# Side chains at a minibinder's interface with ferredoxin

The target was ferredoxin: MTFVVTDNCKGCRFTDCVAVCPVECFHGDDEMLYIDPEECIDCGACVPECPVEAIYDEAQLPEDQQHWLKLNAERAPKLPVVSEQTDPLPGAEERKQQLGF

The starting binder was: MARARRIRKDFARRDGSVEEAKILIRDAMLDLNRQGASSRTLYDVAREMRLLRRELKAREAAQ

All structures and effects described here were computed, and none was confirmed by experiment.

## Helices 2 and 3 near target C43 and V23

Trial 1 made the substitution N33M in binder helix 2, where the asparagine hydrogen-bonded to the backbone of target C43. The variant was a far poorer predicted binder, and the start remained the running best. It could not be placed reliably on the target, so the cause was unclear, though the hydrogen bond may have mattered in this sequence.

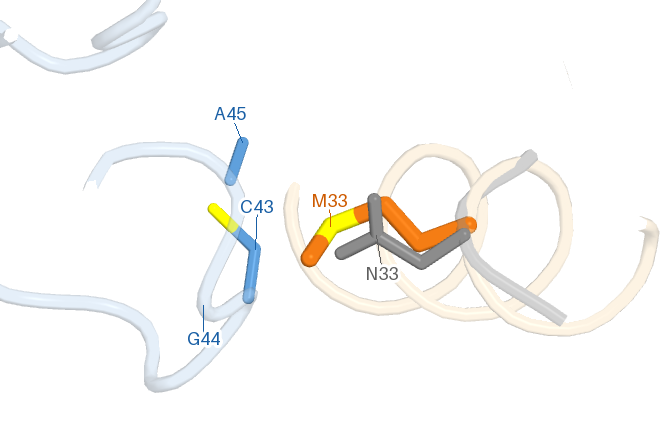
N33M overlaid on the earlier pose, with the old side chain gray, the new one orange and target C43, G44 and A45 blue. Throughout, dashed lines are the polar contacts of just the one model drawn; the text follows the consensus of the predictions, so the two can differ.

Trial 2 made R53L in helix 3. The arginine lay against target V23, hydrogen-bonded to its backbone and formed salt bridges with target E24 and E39. The substitution was expected to enhance affinity and was carried forward. Leucine kept only the V23 contact, suggesting that nonpolar packing was worth more here than charge pairs, which must compete with water.

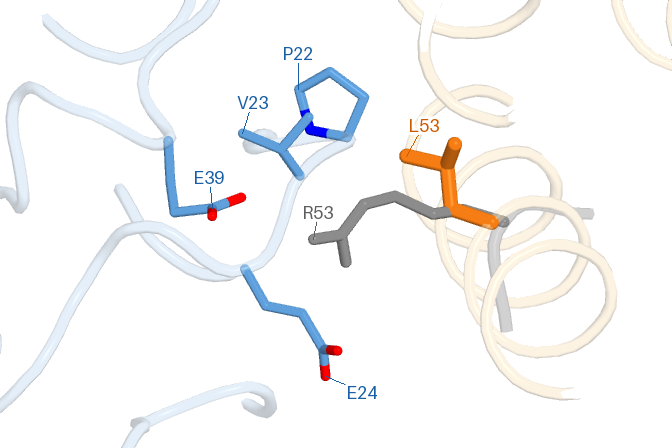
R53L beside target P22, V23, E24 and E39.

Trial 3 replaced that leucine, resting on target V23, through L53T. This was computed to be unfavorable, and leucine stayed. Threonine traded the packing for a hydrogen bond to the backbone of target P22, probably a poor exchange at a site suited to hydrocarbon.

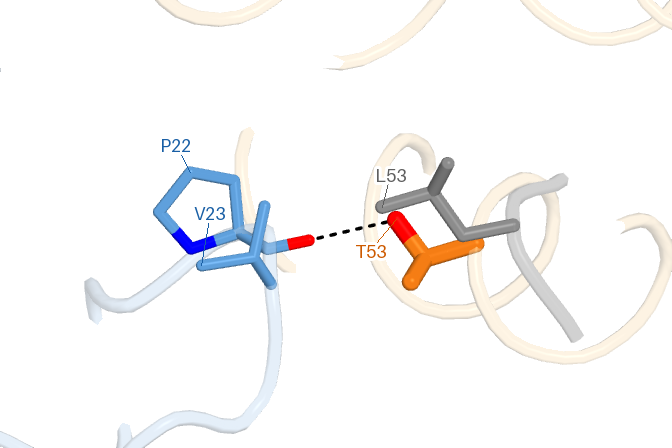
L53T beside target P22 and V23.

In trial 4, R50E reversed the charge of a helix 3 arginine that hydrogen-bonded to the backbone of target A19 and C21 and lay against P22 and E24. It was expected to reduce affinity sharply and was dropped. No dependable binding pose emerged. Glutamate cannot donate hydrogen bonds to backbone carbonyls, and target E24 may also have repelled it.

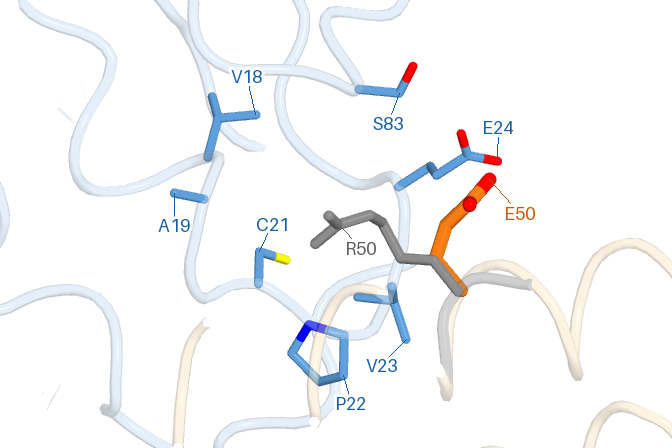
R50E overlaid on the earlier pose, near target A19, C21, P22 and E24.

## The face toward target A19, V20 and E49

Trial 5 combined N33W with S39R and A46F in helix 3. In the running best, N33 only grazed target C43, G44 and A45, S39 hydrogen-bonded to target E49, and A46 sat against target V20 and P22. The result was expected to be a much weaker binder and was set aside. Its placement was uncertain. A ring may not have fitted the alanine's space, but the effects could not be separated.

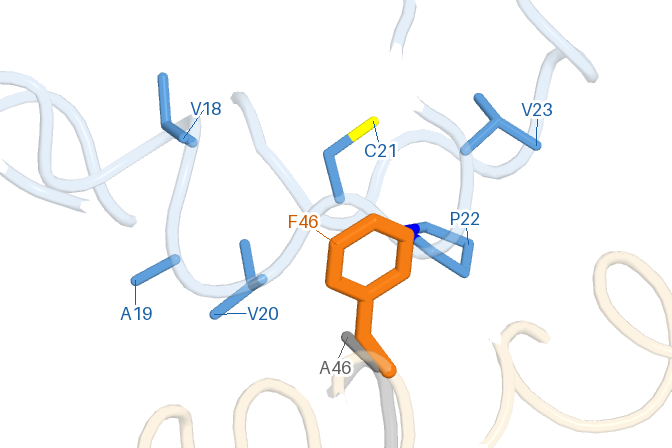
A46F overlaid on the earlier pose, near target V20, C21 and P22.

Trial 6 tested S39R alone, replacing the serine bonded to target E49. Predicted affinity was essentially unchanged, and serine was retained. Arginine formed a salt bridge with E49, so one polar link apparently stood in for another. New contacts elsewhere, including binder K57 with target E39, brought no net gain. This pointed to N33W, A46F or both as the likely trouble in trial 5.

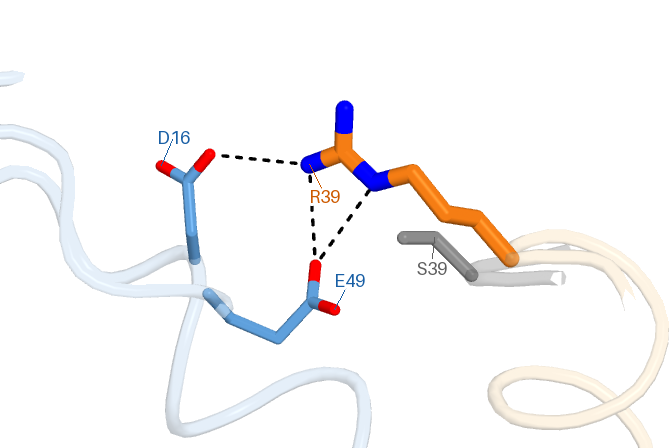
S39R beside target D16 and E49.

Trial 7 made Y43L in helix 3, where tyrosine leaned on target A19. The variant was a poorer predicted binder and was not kept. Leucine touched both A19 and V20 of the target, so the contacts did not explain the decline.

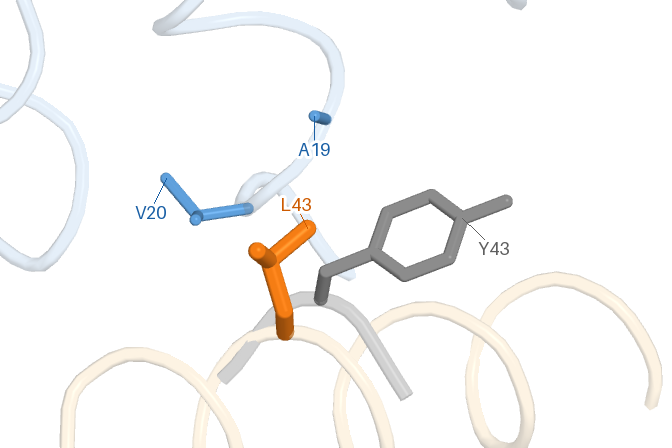
Y43L beside target A19 and V20.

Trial 8 replaced the same tyrosine over target A19 through Y43R. Computed to be favorable, it joined R53L in the running best. Arginine still touched A19, and binder M49 now reached target P22. A positive charge plausibly suited this acidic target, although the arginine made no salt bridge.

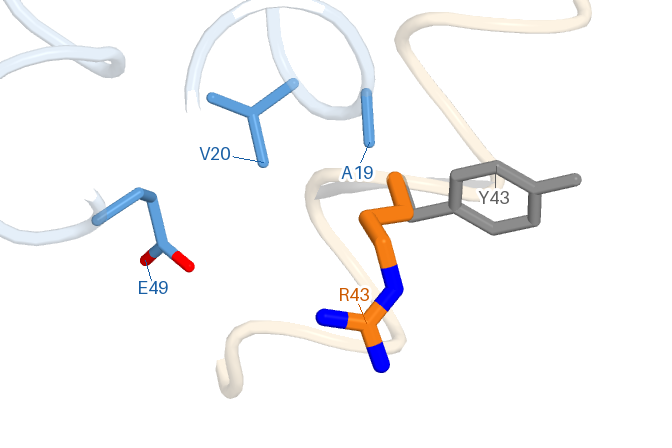
Y43R beside target A19, V20 and E49.

## Around target P22

Trial 9 made R50P. The arginine now hydrogen-bonded to the backbone of target V18, A19, C21 and S83, besides touching P22 and E24. The substitution was computed to be strongly unfavorable and was discarded. Proline kept the packing but none of the hydrogen bonds, which suggested that those bonds mattered, though it may also have distorted helix 3.

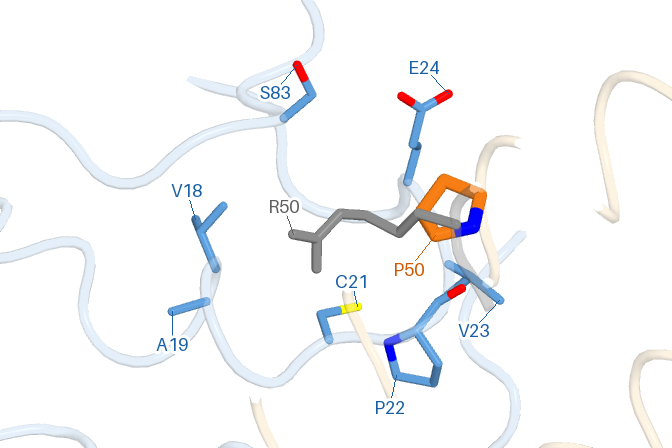
R50P among target V18, A19, C21, P22, E24 and S83.

Trial 10 brought together I25F, L42Q and R50G. I25 in helix 2 touched target P22 and I41, L42 in helix 3 touched target V20, and R50 held the target backbone. A far poorer predicted binder resulted, leaving the running best in place. No reliable complex was obtained. Losing the arginine was a likely cause, but either accompanying change could have contributed.

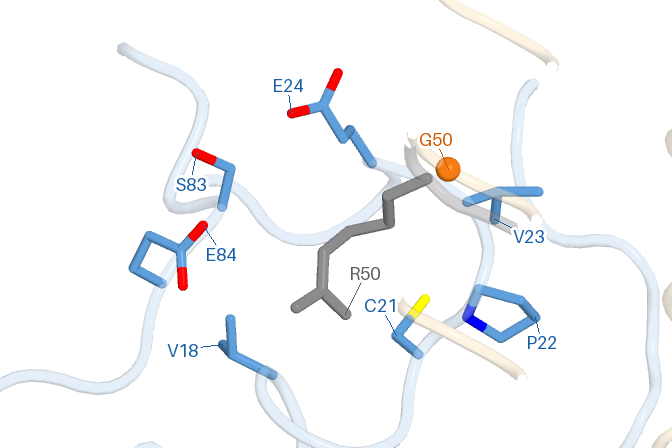
R50G overlaid on the earlier pose, near target V18, C21, P22 and S83.

Trial 11 made R50W, L53F and K57R along helix 3. R50 bonded to the target backbone, L53 met target V23, and K57 had no lasting contact. Together they were expected to reduce affinity greatly, and none was kept. The pose was again uncertain. This fitted a need for arginine at position 50 without isolating it.

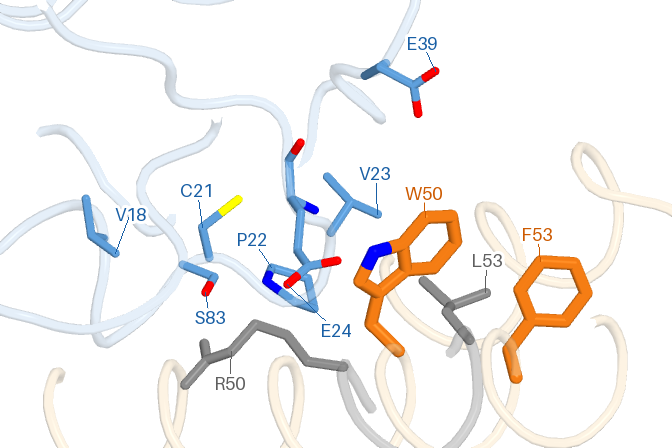
R50W and L53F overlaid on the earlier pose, near target C21, P22, V23 and E24.

Trial 12 made M29L in helix 2, where methionine lay across target P22 and C43. The variant was expected to be a much weaker binder, so methionine stayed. Leucine touched the same residues, but binder L42 lost target V20, and binder A46 and M49 lost target P22. The branched side chain may have shifted helix 3, a cost apparently not repaid by new salt bridges from binder R43 to target D16 and E49.

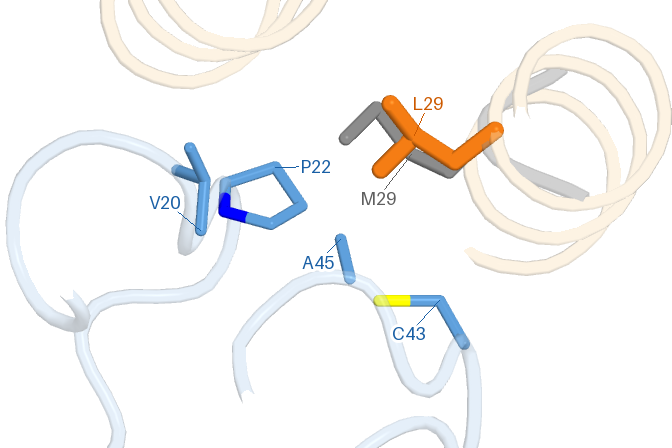
M29L beside target V20, P22, C43 and A45.

## The interface edges and the binder's N-terminal region

Trial 13 combined M1S, F11V and N33M. Neither M1 at the binder's terminus nor F11 in helix 1 had a lasting target contact, and N33 only brushed target C43, G44 and A45. This was a far better predicted binder, and all three substitutions were carried forward. M33 settled against those target residues, while binder R26 gained a hydrogen bond to the backbone of target D42 and packing against C43.

Methionine may have filled space that asparagine left loose. Yet N33M alone had been computed to be strongly unfavorable in trial 1, when the asparagine still made a hydrogen bond. Its effect may have depended on the surrounding sequence, and no single substitution could be credited.

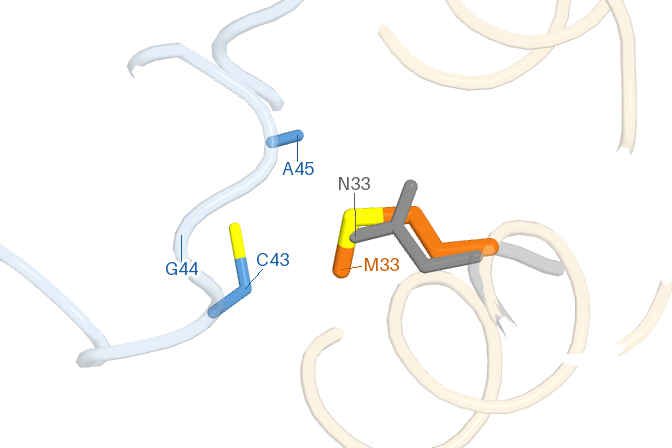
N33M beside target C43, G44 and A45.

Trial 14 made M33L, replacing the methionine that spanned target C43, G44 and A45. The change was computed to be about neutral, and methionine remained. Leucine touched only A45, so covering the whole stretch seemed unnecessary.

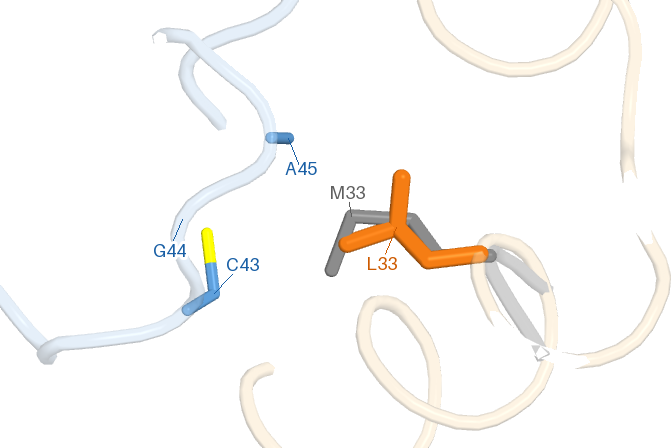
M33L beside target C43, G44 and A45.

In trial 15, L53V shortened the side chain resting on target V23. Expected affinity hardly moved, and leucine was retained. Valine merely skimmed target P22, while binder R47 gained a salt bridge with target E84 and binder R54 packed against target E24, perhaps compensating. Since valine and threonine are similar in shape, polarity rather than size probably explained trial 3.

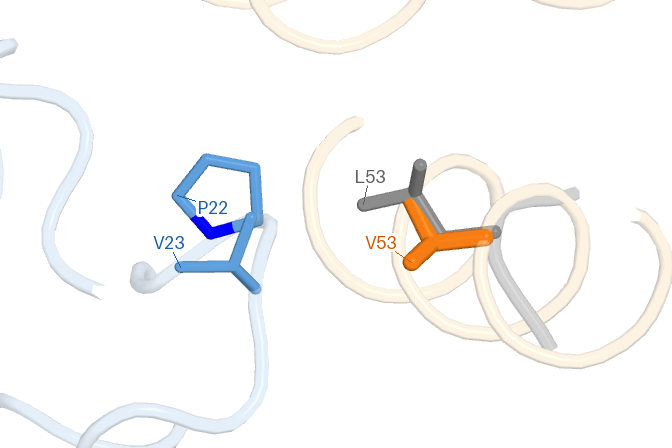
L53V beside target P22 and V23.

Trial 16 made D15A in a binder loop that had no persistent contact with the target. It was expected to enhance affinity and entered the running best. Alanine made no steady contact either, and binder R50 lost its packing on target E24, so the contacts offered no explanation. Removing a negative charge may have eased long-range repulsion from the acidic target.

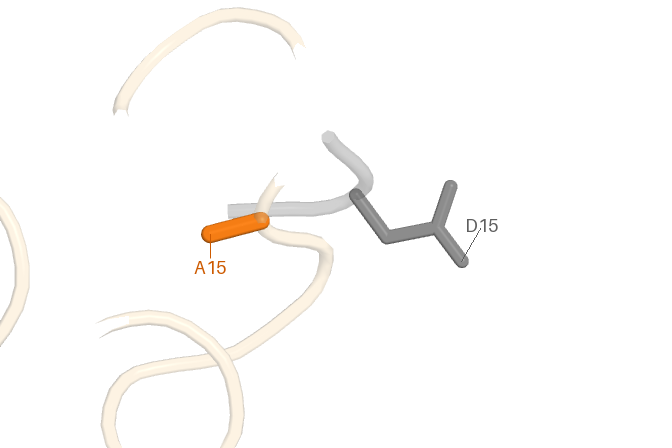
D15A with the old binder overlaid on the new pose and no target residue near enough to draw.

## The patch around target V20

Trial 17 made L42Y in helix 3, where leucine touched target V20. The variant was expected to be a weaker binder and was dropped. Tyrosine reached target A45 as well as V20, and binder R50 regained target E24. Despite the added contacts, the ring or its hydroxyl may have fitted this nonpolar patch poorly.

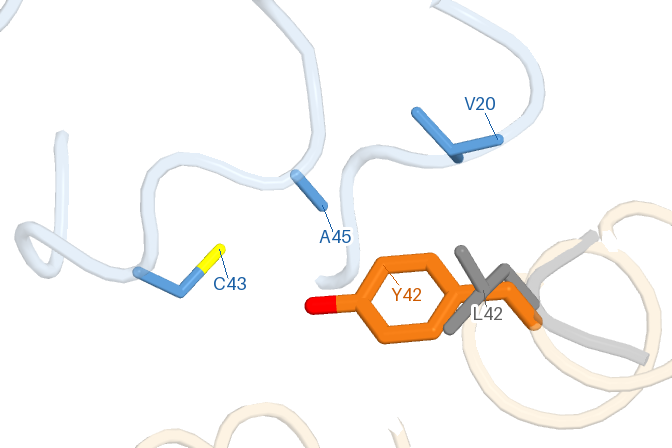
L42Y beside target V20, C43 and A45.

Trial 18 tried L42M at the same contact with target V20. It was an about equally good predicted binder, and leucine stayed. Methionine also rested on V20, presumably supplying a similar nonpolar surface.

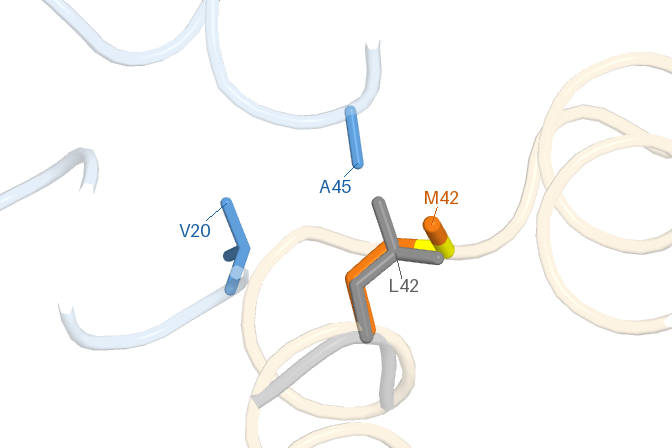
L42M beside target V20 and A45.

Trial 19 combined I25Y, S39N and R43M. I25 lay against target P22 and I41, S39 hydrogen-bonded to target E49, and R43 touched target A19. The set was computed to be highly unfavorable and was not adopted. N39 and M43 preserved their predecessors' contacts, whereas Y25 only grazed target P22, V23 and I41. Lost packing at binder position 25 and lost charge at 43 were both plausible causes, and neither was isolated.

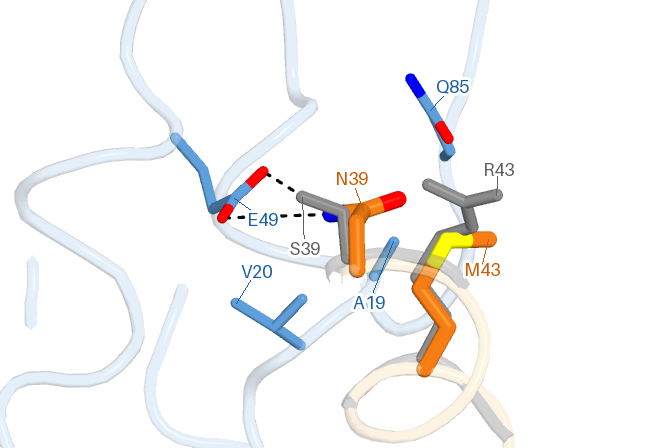
R43M and S39N beside target A19, V20, E49 and Q85.

## The whole interface

The best design overall came from trial 16. It carried M1S, F11V, D15A, N33M, Y43R and R53L, had a confidently modelled interface, and was a far better predicted binder than the start.

Its sequence was: SARARRIRKDVARRAGSVEEAKILIRDAMLDLMRQGASSRTLRDVAREMRLLLRELKAREAAQ

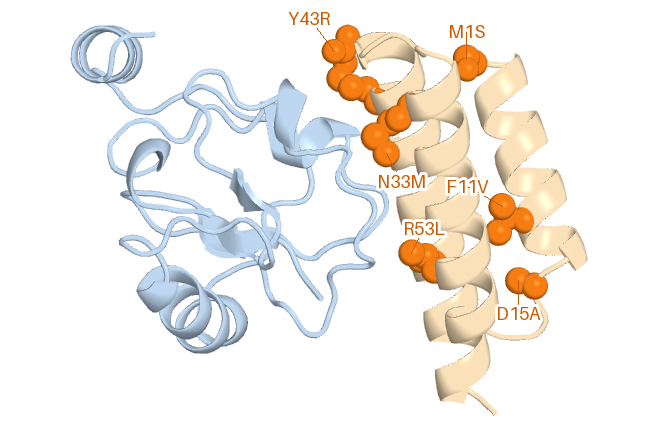
The final complex, with the target pale blue, the binder pale orange and side chains that differ from the start as orange spheres.

The predictions favored a nonpolar face, made of binder I25, M29, L30, L42, A46 and M49, over target V20, P22, I41 and C43. Arginines flanked it and bonded to the target backbone: R26 to target I41 and D42, and R50 to target V18, C21 and S83, with a salt bridge to E84. At the edges, they favored leucine or valine at binder position 53, arginine at 43 and, in the later sequence, methionine or leucine at 33. Position 42 accepted leucine or methionine, position 39 accepted serine or arginine opposite target E49, and alanine was preferred to aspartate at the distant position 15.

Above all, the predictions argued against replacing R50 or putting leucine in place of M29. They also disfavored threonine at 53, leucine at 43 and tyrosine at 42. Aromatic side chains at 25, 33 and 46 were suspect, although they were tried only in combinations.